# Fitting a nanobody to ribosomal protein eL22

How does a binder grip a surface that is both oily and acidic? The site on the eukaryotic large ribosomal subunit protein eL22 mixes aromatic and aliphatic side chains with aspartates and glutamates. A nanobody must cover the nonpolar groups without stranding the charged ones away from water.

Target sequence: MAPVKKLVAKGGKKKKQVLKFTLDCTHPVEDGIMDAANFEQFLQERIKVNGKAGNLGGGVVTIERSKSKITVTSEVPFSKRYLKYLTKKYLKKNNLRDWLCVVANSKESYELRYFQINQDEEEEEDED

Starting nanobody: EVQLVESGGGLVQAGGSLRLSCVASGISVRRAFLAWYRQPPGNERDWVATIWYRLTKYADSVKGRFTVSRDNAKNTLYLQMNSLEPEDTATYYCWDRDNKIWGQGTLVTVSS

The predicted pose of the binder on its target:
């Protein structure tokens, strides 16, 4: 797992740092080639907390979906890069790696975008 | 300016086959991101299949029964529908994603 943001501690009780990351799946979901609920469930099953997957650390990580946007909220260290890694695994499992790339559109968000196709694809159509 | 015109719909018996056509103008089907959708009576449009260059993807409900293809010389998108079921009854539309253009639709009725 990539390095995570350190929790901020001051004298007295520790303050909880909440991390929030979004995945914007609007384009592929609206186009019908990707199922947002299926992706949400994949994340629920695969996100590891303290080395354990499938329970989101008993609720310290939550996943919410609003239409085609998925928000991952974490009360424990959680990296944006880890979310990108899991998203790439999902795309591979669903045969979407040739269609979509995962693009950072802010420090706290990713978007799924289609690859750009150029004329070289036309010259190679029979070889694939 | 961009136009999509569907045809080939009609009445067909369950288990039968039908091929829909979508003739495009103002775009090249070879390079376009094109899809078939269907709207059952009284329901919203559902995605059926997409073709983009050499890539295709199908809704689970039609996988193995429907095939999307194109003829670049005729600038036409096809939907070959086999093993039709009454649940396939719908108005079928072709869709150009980049221009956000729908065709007028062609009605398919599958009788038992």
């Amino acid at each position: 797992m990539a390095p995570v943001k350190k929790l901020v501690a001051k004298g007295g009780k520790k303050k909880k740092q909440v991390l929030k990351f979004t995945l914007d799946c609007t384009h592929p979901v609206e186009d019908g080639i990707m199922d947002a609920a299926n992706f949400e469930q994949f994340l629920q099953e695969r996100i590891k907390v303290n080395g354990k997957a499938g329970n989101l650390g008993g609720g310290v990580v939550t996943i919410e979906r609003s239409k085609s946007k998925i928000t991952v909220t974490s009360e424990v260290p959680f990296s944006k890069r880890y979310l990108k890694y899991l998203t790439k695994k999902y795309l591979k499992k669903n045969n979407l790696r040739d269609w979509l790339c995962v693009v950072a559109n802010s420090k706290e968000s990713y978007e799924l975008r289609y690859f750009q196709i150029n004329q070289d694809e036309e010259e190679e159509e029979d070889e694939d | 300016e961009v136009q999509l015109v569907e045809s080939g719909g009609g009445l067909v018996q369950a288990g039968g086959s039908l091929r829909l056509s979508c003739v495009a103008s103002g775009i090249s089907v070879r390079r376009a991101f094109l899809a078939w959708y269907r709207q059952p009576p009284g329901n919203e449009r559902d995605w059926v299949a997409t073709i983009w260059y050499r890539l295709t993807k199908y809704a689970d409900s039609v996988k193995g029964r429907f095939t999307v293809s194109r003829d670049n010389a005729k600038n036409t998108l096809y939907l070959q529908m086999n093993s039709l079921e009454p649940e396939d009854t719908a108005t079928y539309y072709c869709w150009d994603r980049d221009n956000k253009i729908w065709g007028q639709g062609t009605l398919v009725t599958v009788s038992s």

The structures and effects described here come from a predictive model, and real binding may differ. Residues are numbered sequentially along each chain, not by an antibody scheme. All mutations are in the nanobody. Each variant is made from and compared with the parent, the best design so far, and its mutations are kept only if it improves on that parent.

## F33R, W52L and L55M

In CDR1, F33 rests against target D31, W99 and Y114. In CDR2, W52 touches target W99, Y114, F115 and I117, while L55 touches target D98 and W99. What happens when both rings go and the leucine becomes methionine?

By the model, this variant is much less likely to bind. It has no reliable pose, so its contacts are unknown. Losing both rings may strip too much cover from target W99 and Y114.

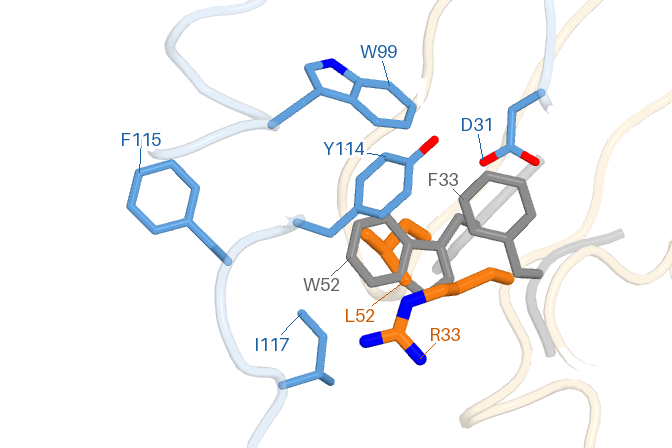
W52L and F33R near target W99 and Y114, with old side chains in gray, new ones in orange and target residues in blue. The close-ups each come from a single predicted structure, whose polar contacts are dashed; the description keeps to bonds found in a majority of the models.

## R54Y and L55F

In CDR2, R54 only grazes target D128, and L55 lies against target D98 and W99. Does a pair of aromatic rings suit these positions?

The model rates binding as less likely and cannot place the nanobody with confidence. Removing a positive charge near acidic residues could contribute, but neither mutation is tested alone.

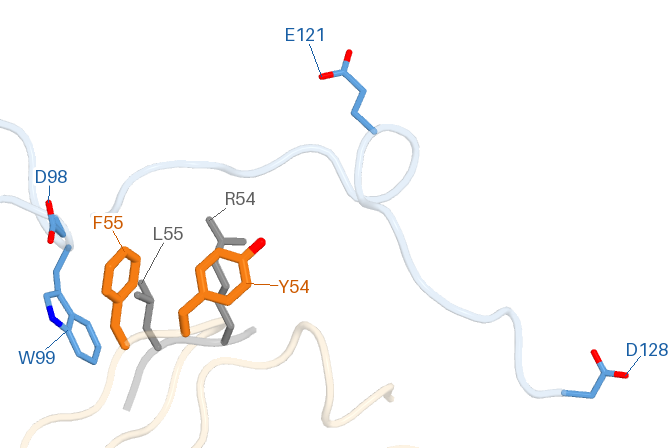
L55F and R54Y with target D98, W99, E121 and D128.

## Y53I and R97M

Y53 in CDR2 touches target I117. R97 in CDR3 lies against target Y114 and forms a salt bridge with target D31. Can aliphatic side chains do their jobs?

Binding becomes much less likely in the model, and no dependable pose emerges. Methionine cannot form a salt bridge, which is one plausible cost, though the missing tyrosine may matter too.

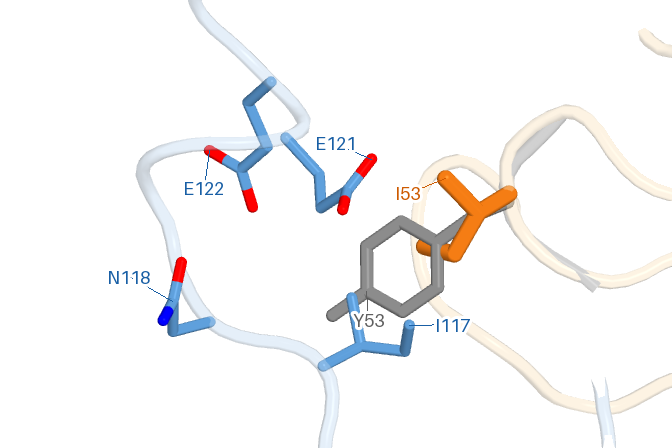
Y53I, overlaid on the parent's pose, with target I117, N118, E121 and E122.

## K57L and Y58D

K57 in CDR2 sits against target I33, L96 and W99, while its neighbor Y58 makes no lasting target contact. What follows from removing one charge and adding another next door?

This variant is more likely to bind, by the model, and becomes the parent. L57 keeps the lysine's partners and adds target N95. Elsewhere, binder T50 reaches target I33 and binder W95 reaches target D31. Since D58 stays off the target, the simplest inference is that leucine suits this oily patch better than a charged lysine does.

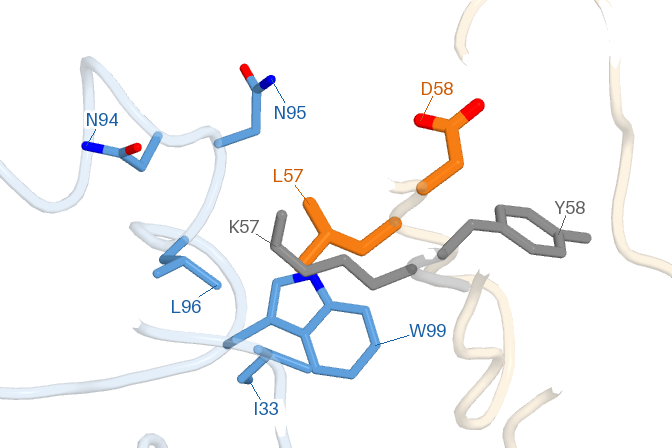
K57L and Y58D with target I33, N95, L96 and W99.

## F33I and L55Y

F33 presses on target W99 and Y114, and L55 on target D98 and W99. What if position 33 gives up a ring and position 55 gains one?

The prediction is that binding is much less likely, with no trustworthy pose. Isoleucine branches close to the backbone and may fail to reach the target's rings, although the tyrosine could also be responsible.

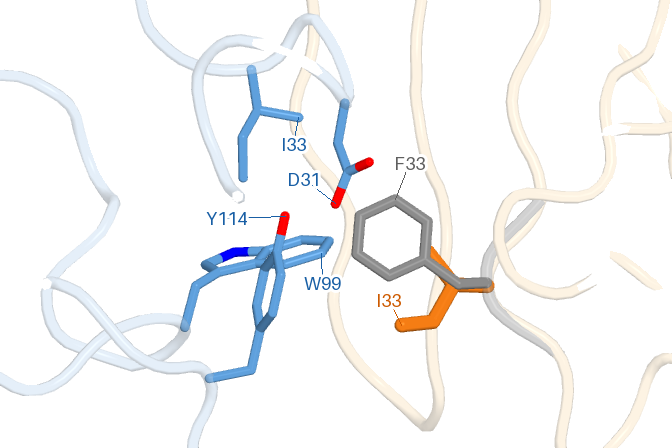
F33I, overlaid on the parent's pose, with target D31, I33, W99 and Y114.

## W52I and L55V

In this parent, W52 spans target W99, Y114 and I117, and L55 still meets target D98 and W99. How do smaller, branched side chains fare?

They leave the nanobody much less likely to bind, according to the model, which finds no convincing placement. Both mutations shorten side chains around target W99, so oiliness without reach may be insufficient.

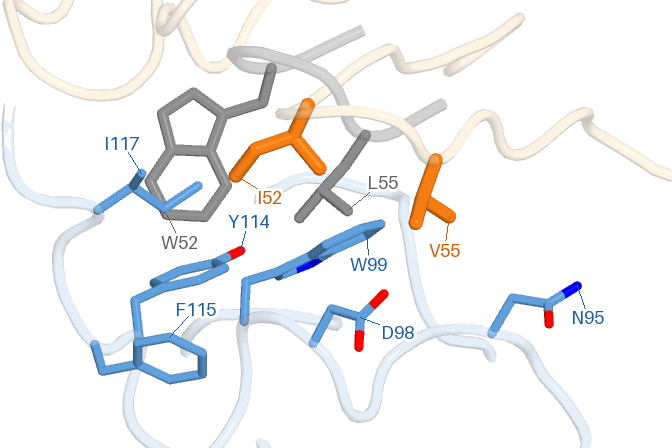
W52I and L55V with target D98, W99, Y114 and I117.

## W52S and Y53H

Beside W52 and its contacts with target W99, Y114 and I117, Y53 touches target I117 and E122. Does a more polar pair serve here?

By the model, the variant is much less likely to bind, and its pose is uncertain. Serine would leave most of the tryptophan's space empty, probably uncovering nonpolar target surface. The histidine's share is unknown.

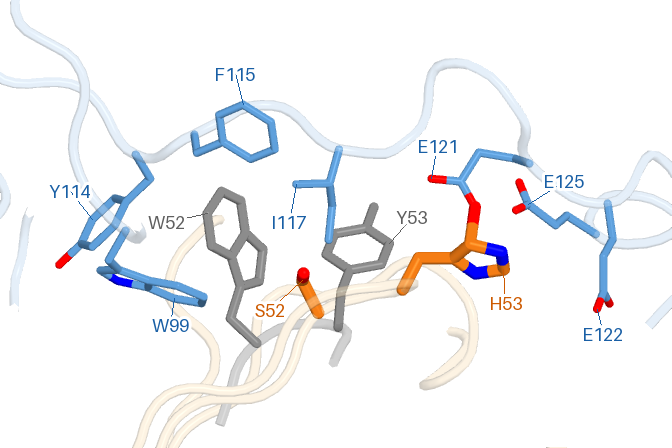
W52S and Y53H with target W99, Y114, I117 and E122.

## W52R and L55F

W52 covers target W99, Y114 and I117, and L55 borders target D98 and W99. What do arginine and phenylalanine make of these places?

The model finds this pair more likely to bind, and both mutations pass to the new parent. R52 lies along target W99 and I117 and hydrogen bonds to the backbone of target F115, while F55 keeps the leucine's partners. Binder Y37 gains contact with target D31, binder F33 and W95 lose theirs, and binder T50 leaves target I33.

Arginine may work because it combines reach with a hydrogen bond donor, which leucine and isoleucine lack and serine holds too close to the backbone. The phenylalanine may also contribute.

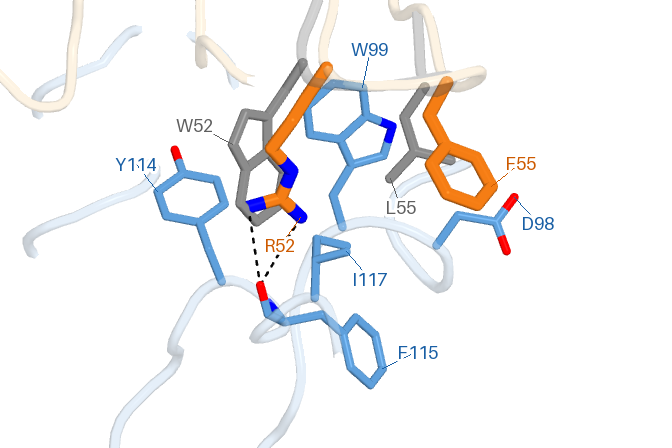
W52R and L55F with target D98, W99, F115 and I117.

## T50L and L57Y

T50 in CDR2 touches target W99, and L57 nestles against target I33, N95, L96 and W99. Is there use for more bulk?

Binding is predicted to be less likely. L50 adds target I33, while Y57 loses it but hydrogen bonds to the backbone of target N94. At target D31, binder W95 replaces binder Y37. The larger side chains may shift the fit, but the contacts give no clear explanation.

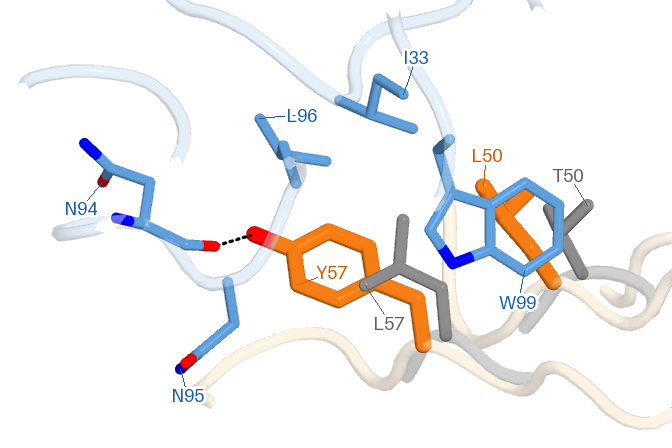
L57Y and T50L with target I33, N94, L96 and W99.

## R54S and L57K

R54 now brushes target E125, and L57 meets target I33, N95, L96 and W99. What happens if the positive charge moves from position 54 to 57?

The result is much less likely to bind, by the model. S54 makes no lasting contact, and K57 misses target N95. Binder Y37 also loses contact with target D31, as does binder R52 with target I117. The charge has left an acidic neighborhood for an oily one, probably a poor trade.

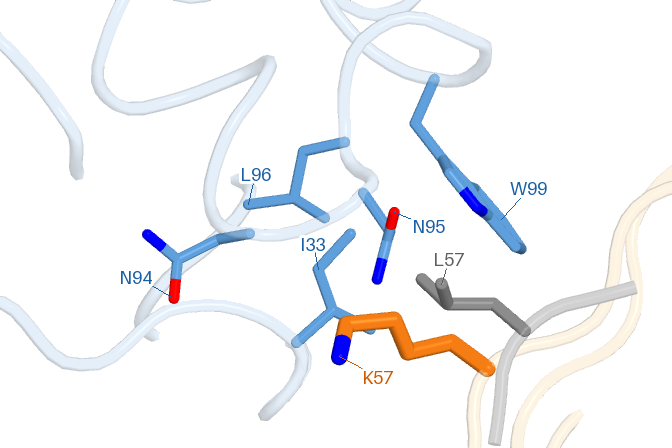
L57K with target I33, N95, L96 and W99.

## F33L, T56N and R97Q

F33 rests on target W99 and Y114, and T56 in CDR2 skims target W99. R97 touches target Y114, hydrogen bonds to target H27 and pairs with target D31. Are these fairly mild substitutions tolerated?

The model makes binding much less likely and settles on no firm pose. Glutamine can hydrogen bond but lacks arginine's charge. Both variants that remove R97 fare badly, suggesting that its salt bridge matters, though each carries other mutations.

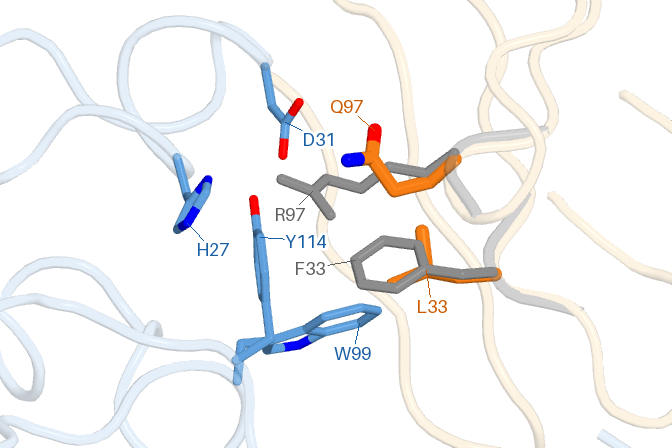
R97Q and F33L, overlaid on the parent's pose, with target H27, D31, W99 and Y114.

## R31M, F33M and F55K

R31 in CDR1 forms a salt bridge with target E122. F33 touches target W99 and Y114, and F55 touches target D98 and W99. How do two methionines and a lysine compare?

Together they make the nanobody more likely to bind, by the model, and all three are carried forward. M31 gives up the salt bridge but touches target I117 as well as E122. M33 keeps the ring's partners, perhaps because it is long and flexible. K55 stays against target W99 and adds a salt bridge to target D98. Lysine plausibly suits this boundary, offering carbons to the ring and charge to the acid, but no mutation can be credited alone.

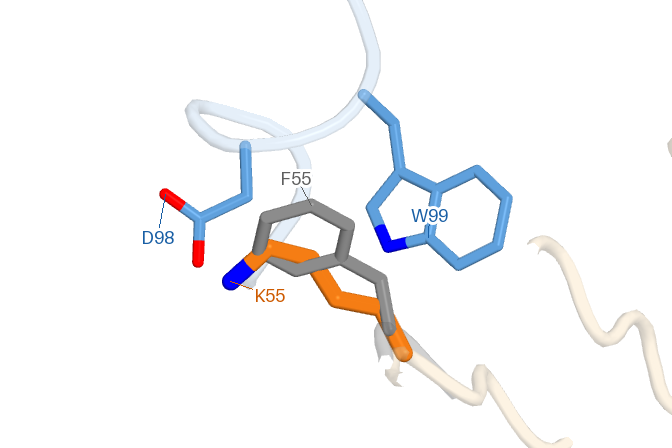
F55K with target D98 and W99.

## R52K and T56K

R52 lies on target W99 and I117 and hydrogen bonds to the backbone of target F115. T56 hardly reaches target W99. Will lysine do at both positions?

This variant comes out less likely to bind in the model. K52 keeps the same contacts, and K56 remains marginal, so the contacts do not explain the drop. Arginine's broad, flat tip may fit better, or the added charge at 56 may be unwelcome.

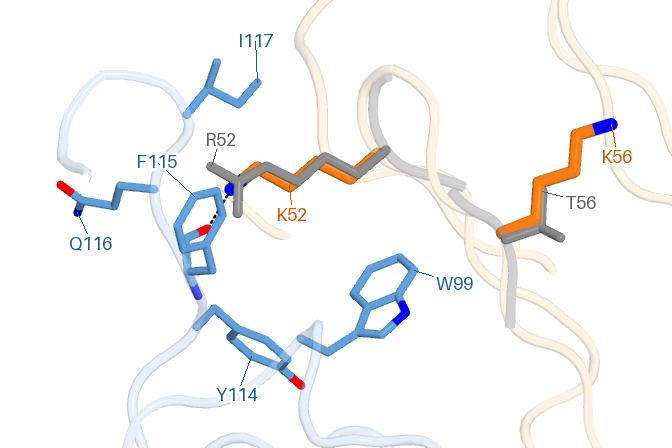
R52K and T56K with target W99, F115 and I117.

## M31R and L57K

M31 touches target I117 and E122, and L57 touches target I33, L96 and W99. What does restoring the starting residues do?

By the model, binding is much less likely. R31 regains its salt bridge to target E122 but loses target I117, and K57 keeps the leucine's partners. At target D31, binder M33 replaces binder Y37. Both returns to K57 accompany large drops, supporting the idea that this patch disfavors charge.

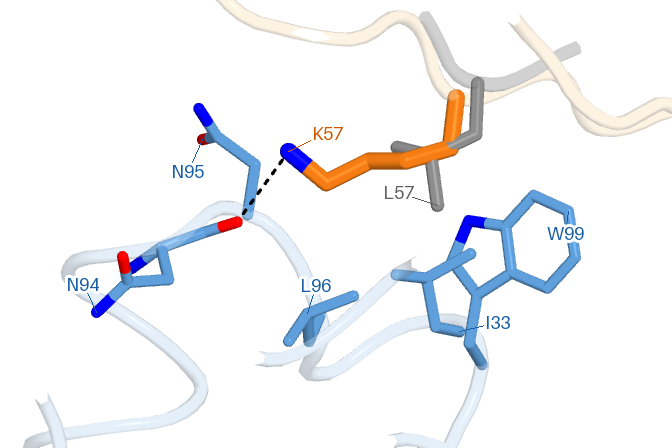
L57K with target I33, L96 and W99.

## Y53S and L57F

Y53 now lies against target E122 and hydrogen bonds to its backbone. L57 covers target I33, L96 and W99. What if the first shrinks and the second grows?

The modelled nanobody is much less likely to bind. S53 touches target I117 but loses the hold on E122, while F57 adds target N95. The lost hydrogen bond may be the cost, or a ring may fit position 57 poorly, as Y57 also hints.

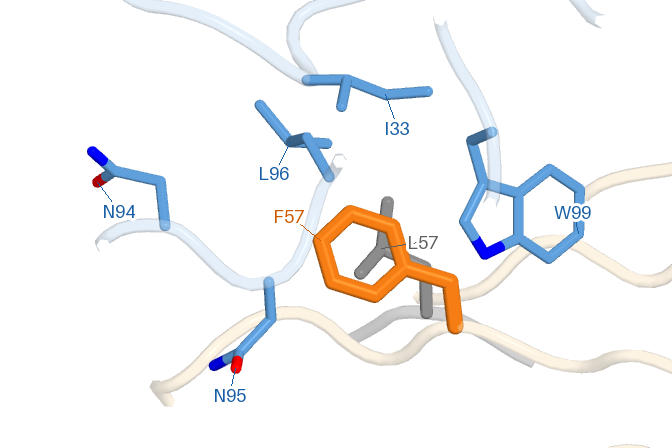
L57F with target I33, N95, L96 and W99.

## M33Y, R52F and L57I

M33, R52 and L57 all touch target W99, and R52 also bonds to the backbone of target F115. Can two rings and a leucine isomer take their places?

Binding is much less likely, the model predicts, and no credible pose appears. Phenylalanine cannot donate the arginine's hydrogen bond, and three altered shapes around one target tryptophan may be hard to accommodate.

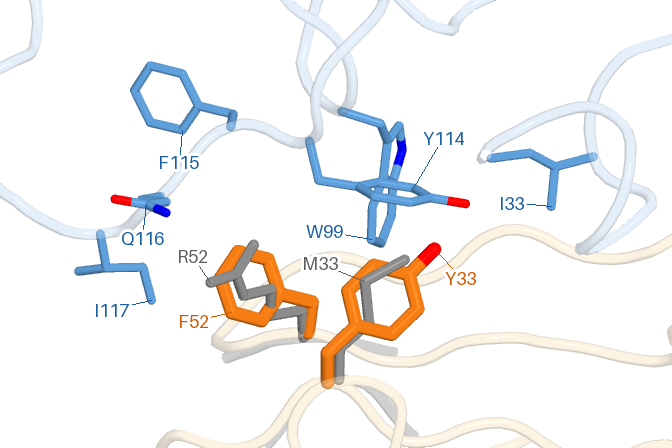
R52F and M33Y with target W99, Y114, F115 and I117.

## M33D and Y53K

M33 sits on target W99 and Y114, while Y53 holds target E122. Do charges belong at these positions?

This variant is much less likely to bind, by the model. D33 leaves the rings and only grazes target I117, and K53 touches I117 instead of E122. Binder R52 gains contact with target F115, but binder M31 loses target I117, and binder R97 loses its hydrogen bond to target H27 and its close packing with D31. A short, acidic side chain probably makes poor cover for aromatic rings.

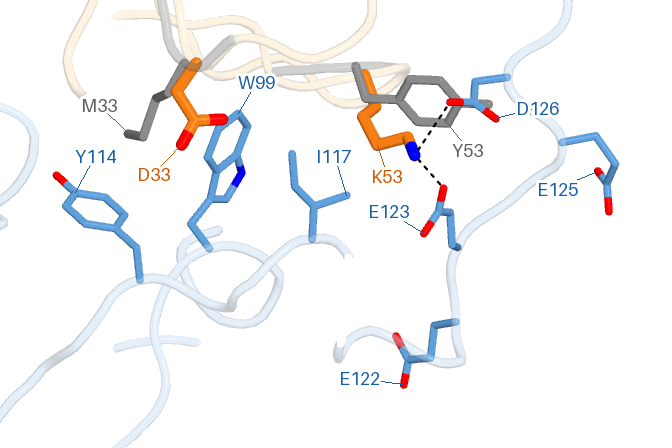
Y53K and M33D with target W99, Y114, I117 and E122.

## What the target wants

The best design carries R31M, F33M, W52R, L55K, K57L and Y58D. By the model, it is much more likely to bind than the starting nanobody, although its interface is predicted with only moderate confidence.

Final nanobody: EVQLVESGGGLVQAGGSLRLSCVASGISVRMAMLAWYRQPPGNERDWVATIRYRKTLDADSVKGRFTVSRDNAKNTLYLQMNSLEPEDTATYYCWDRDNKIWGQGTLVTVSS

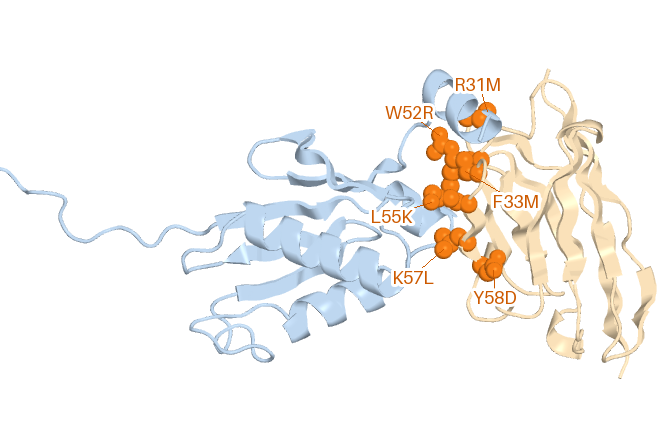
The final complex, with the target in pale blue, the binder in pale orange and side chains that differ from the start as orange spheres.

The predictions favor surrounding target W99 with side chains that offer nonpolar surface. Binder position 33 takes methionine or phenylalanine, which also covers target Y114. Position 57 prefers leucine against target I33 and L96, with framework W47 also touching target I33. Position 52 does best with arginine, long enough to lie along target W99 and I117 and bond to the backbone of target F115. Methionine at 31 adds cover for target I117.

Positive charge is favored where it meets an acid: binder K55 with target D98, R97 with target D31 and R30 with target E122. Binder Y37, Y53 and R54 add hydrogen bonds to the backbone at target D31, E122 and E125, respectively.

Because mutations always come in groups, the warnings are inferences. The predictions disfavor lysine or a ring at 57, short or purely nonpolar side chains at 52, charge at 33, and the loss of binder Y53 or R97.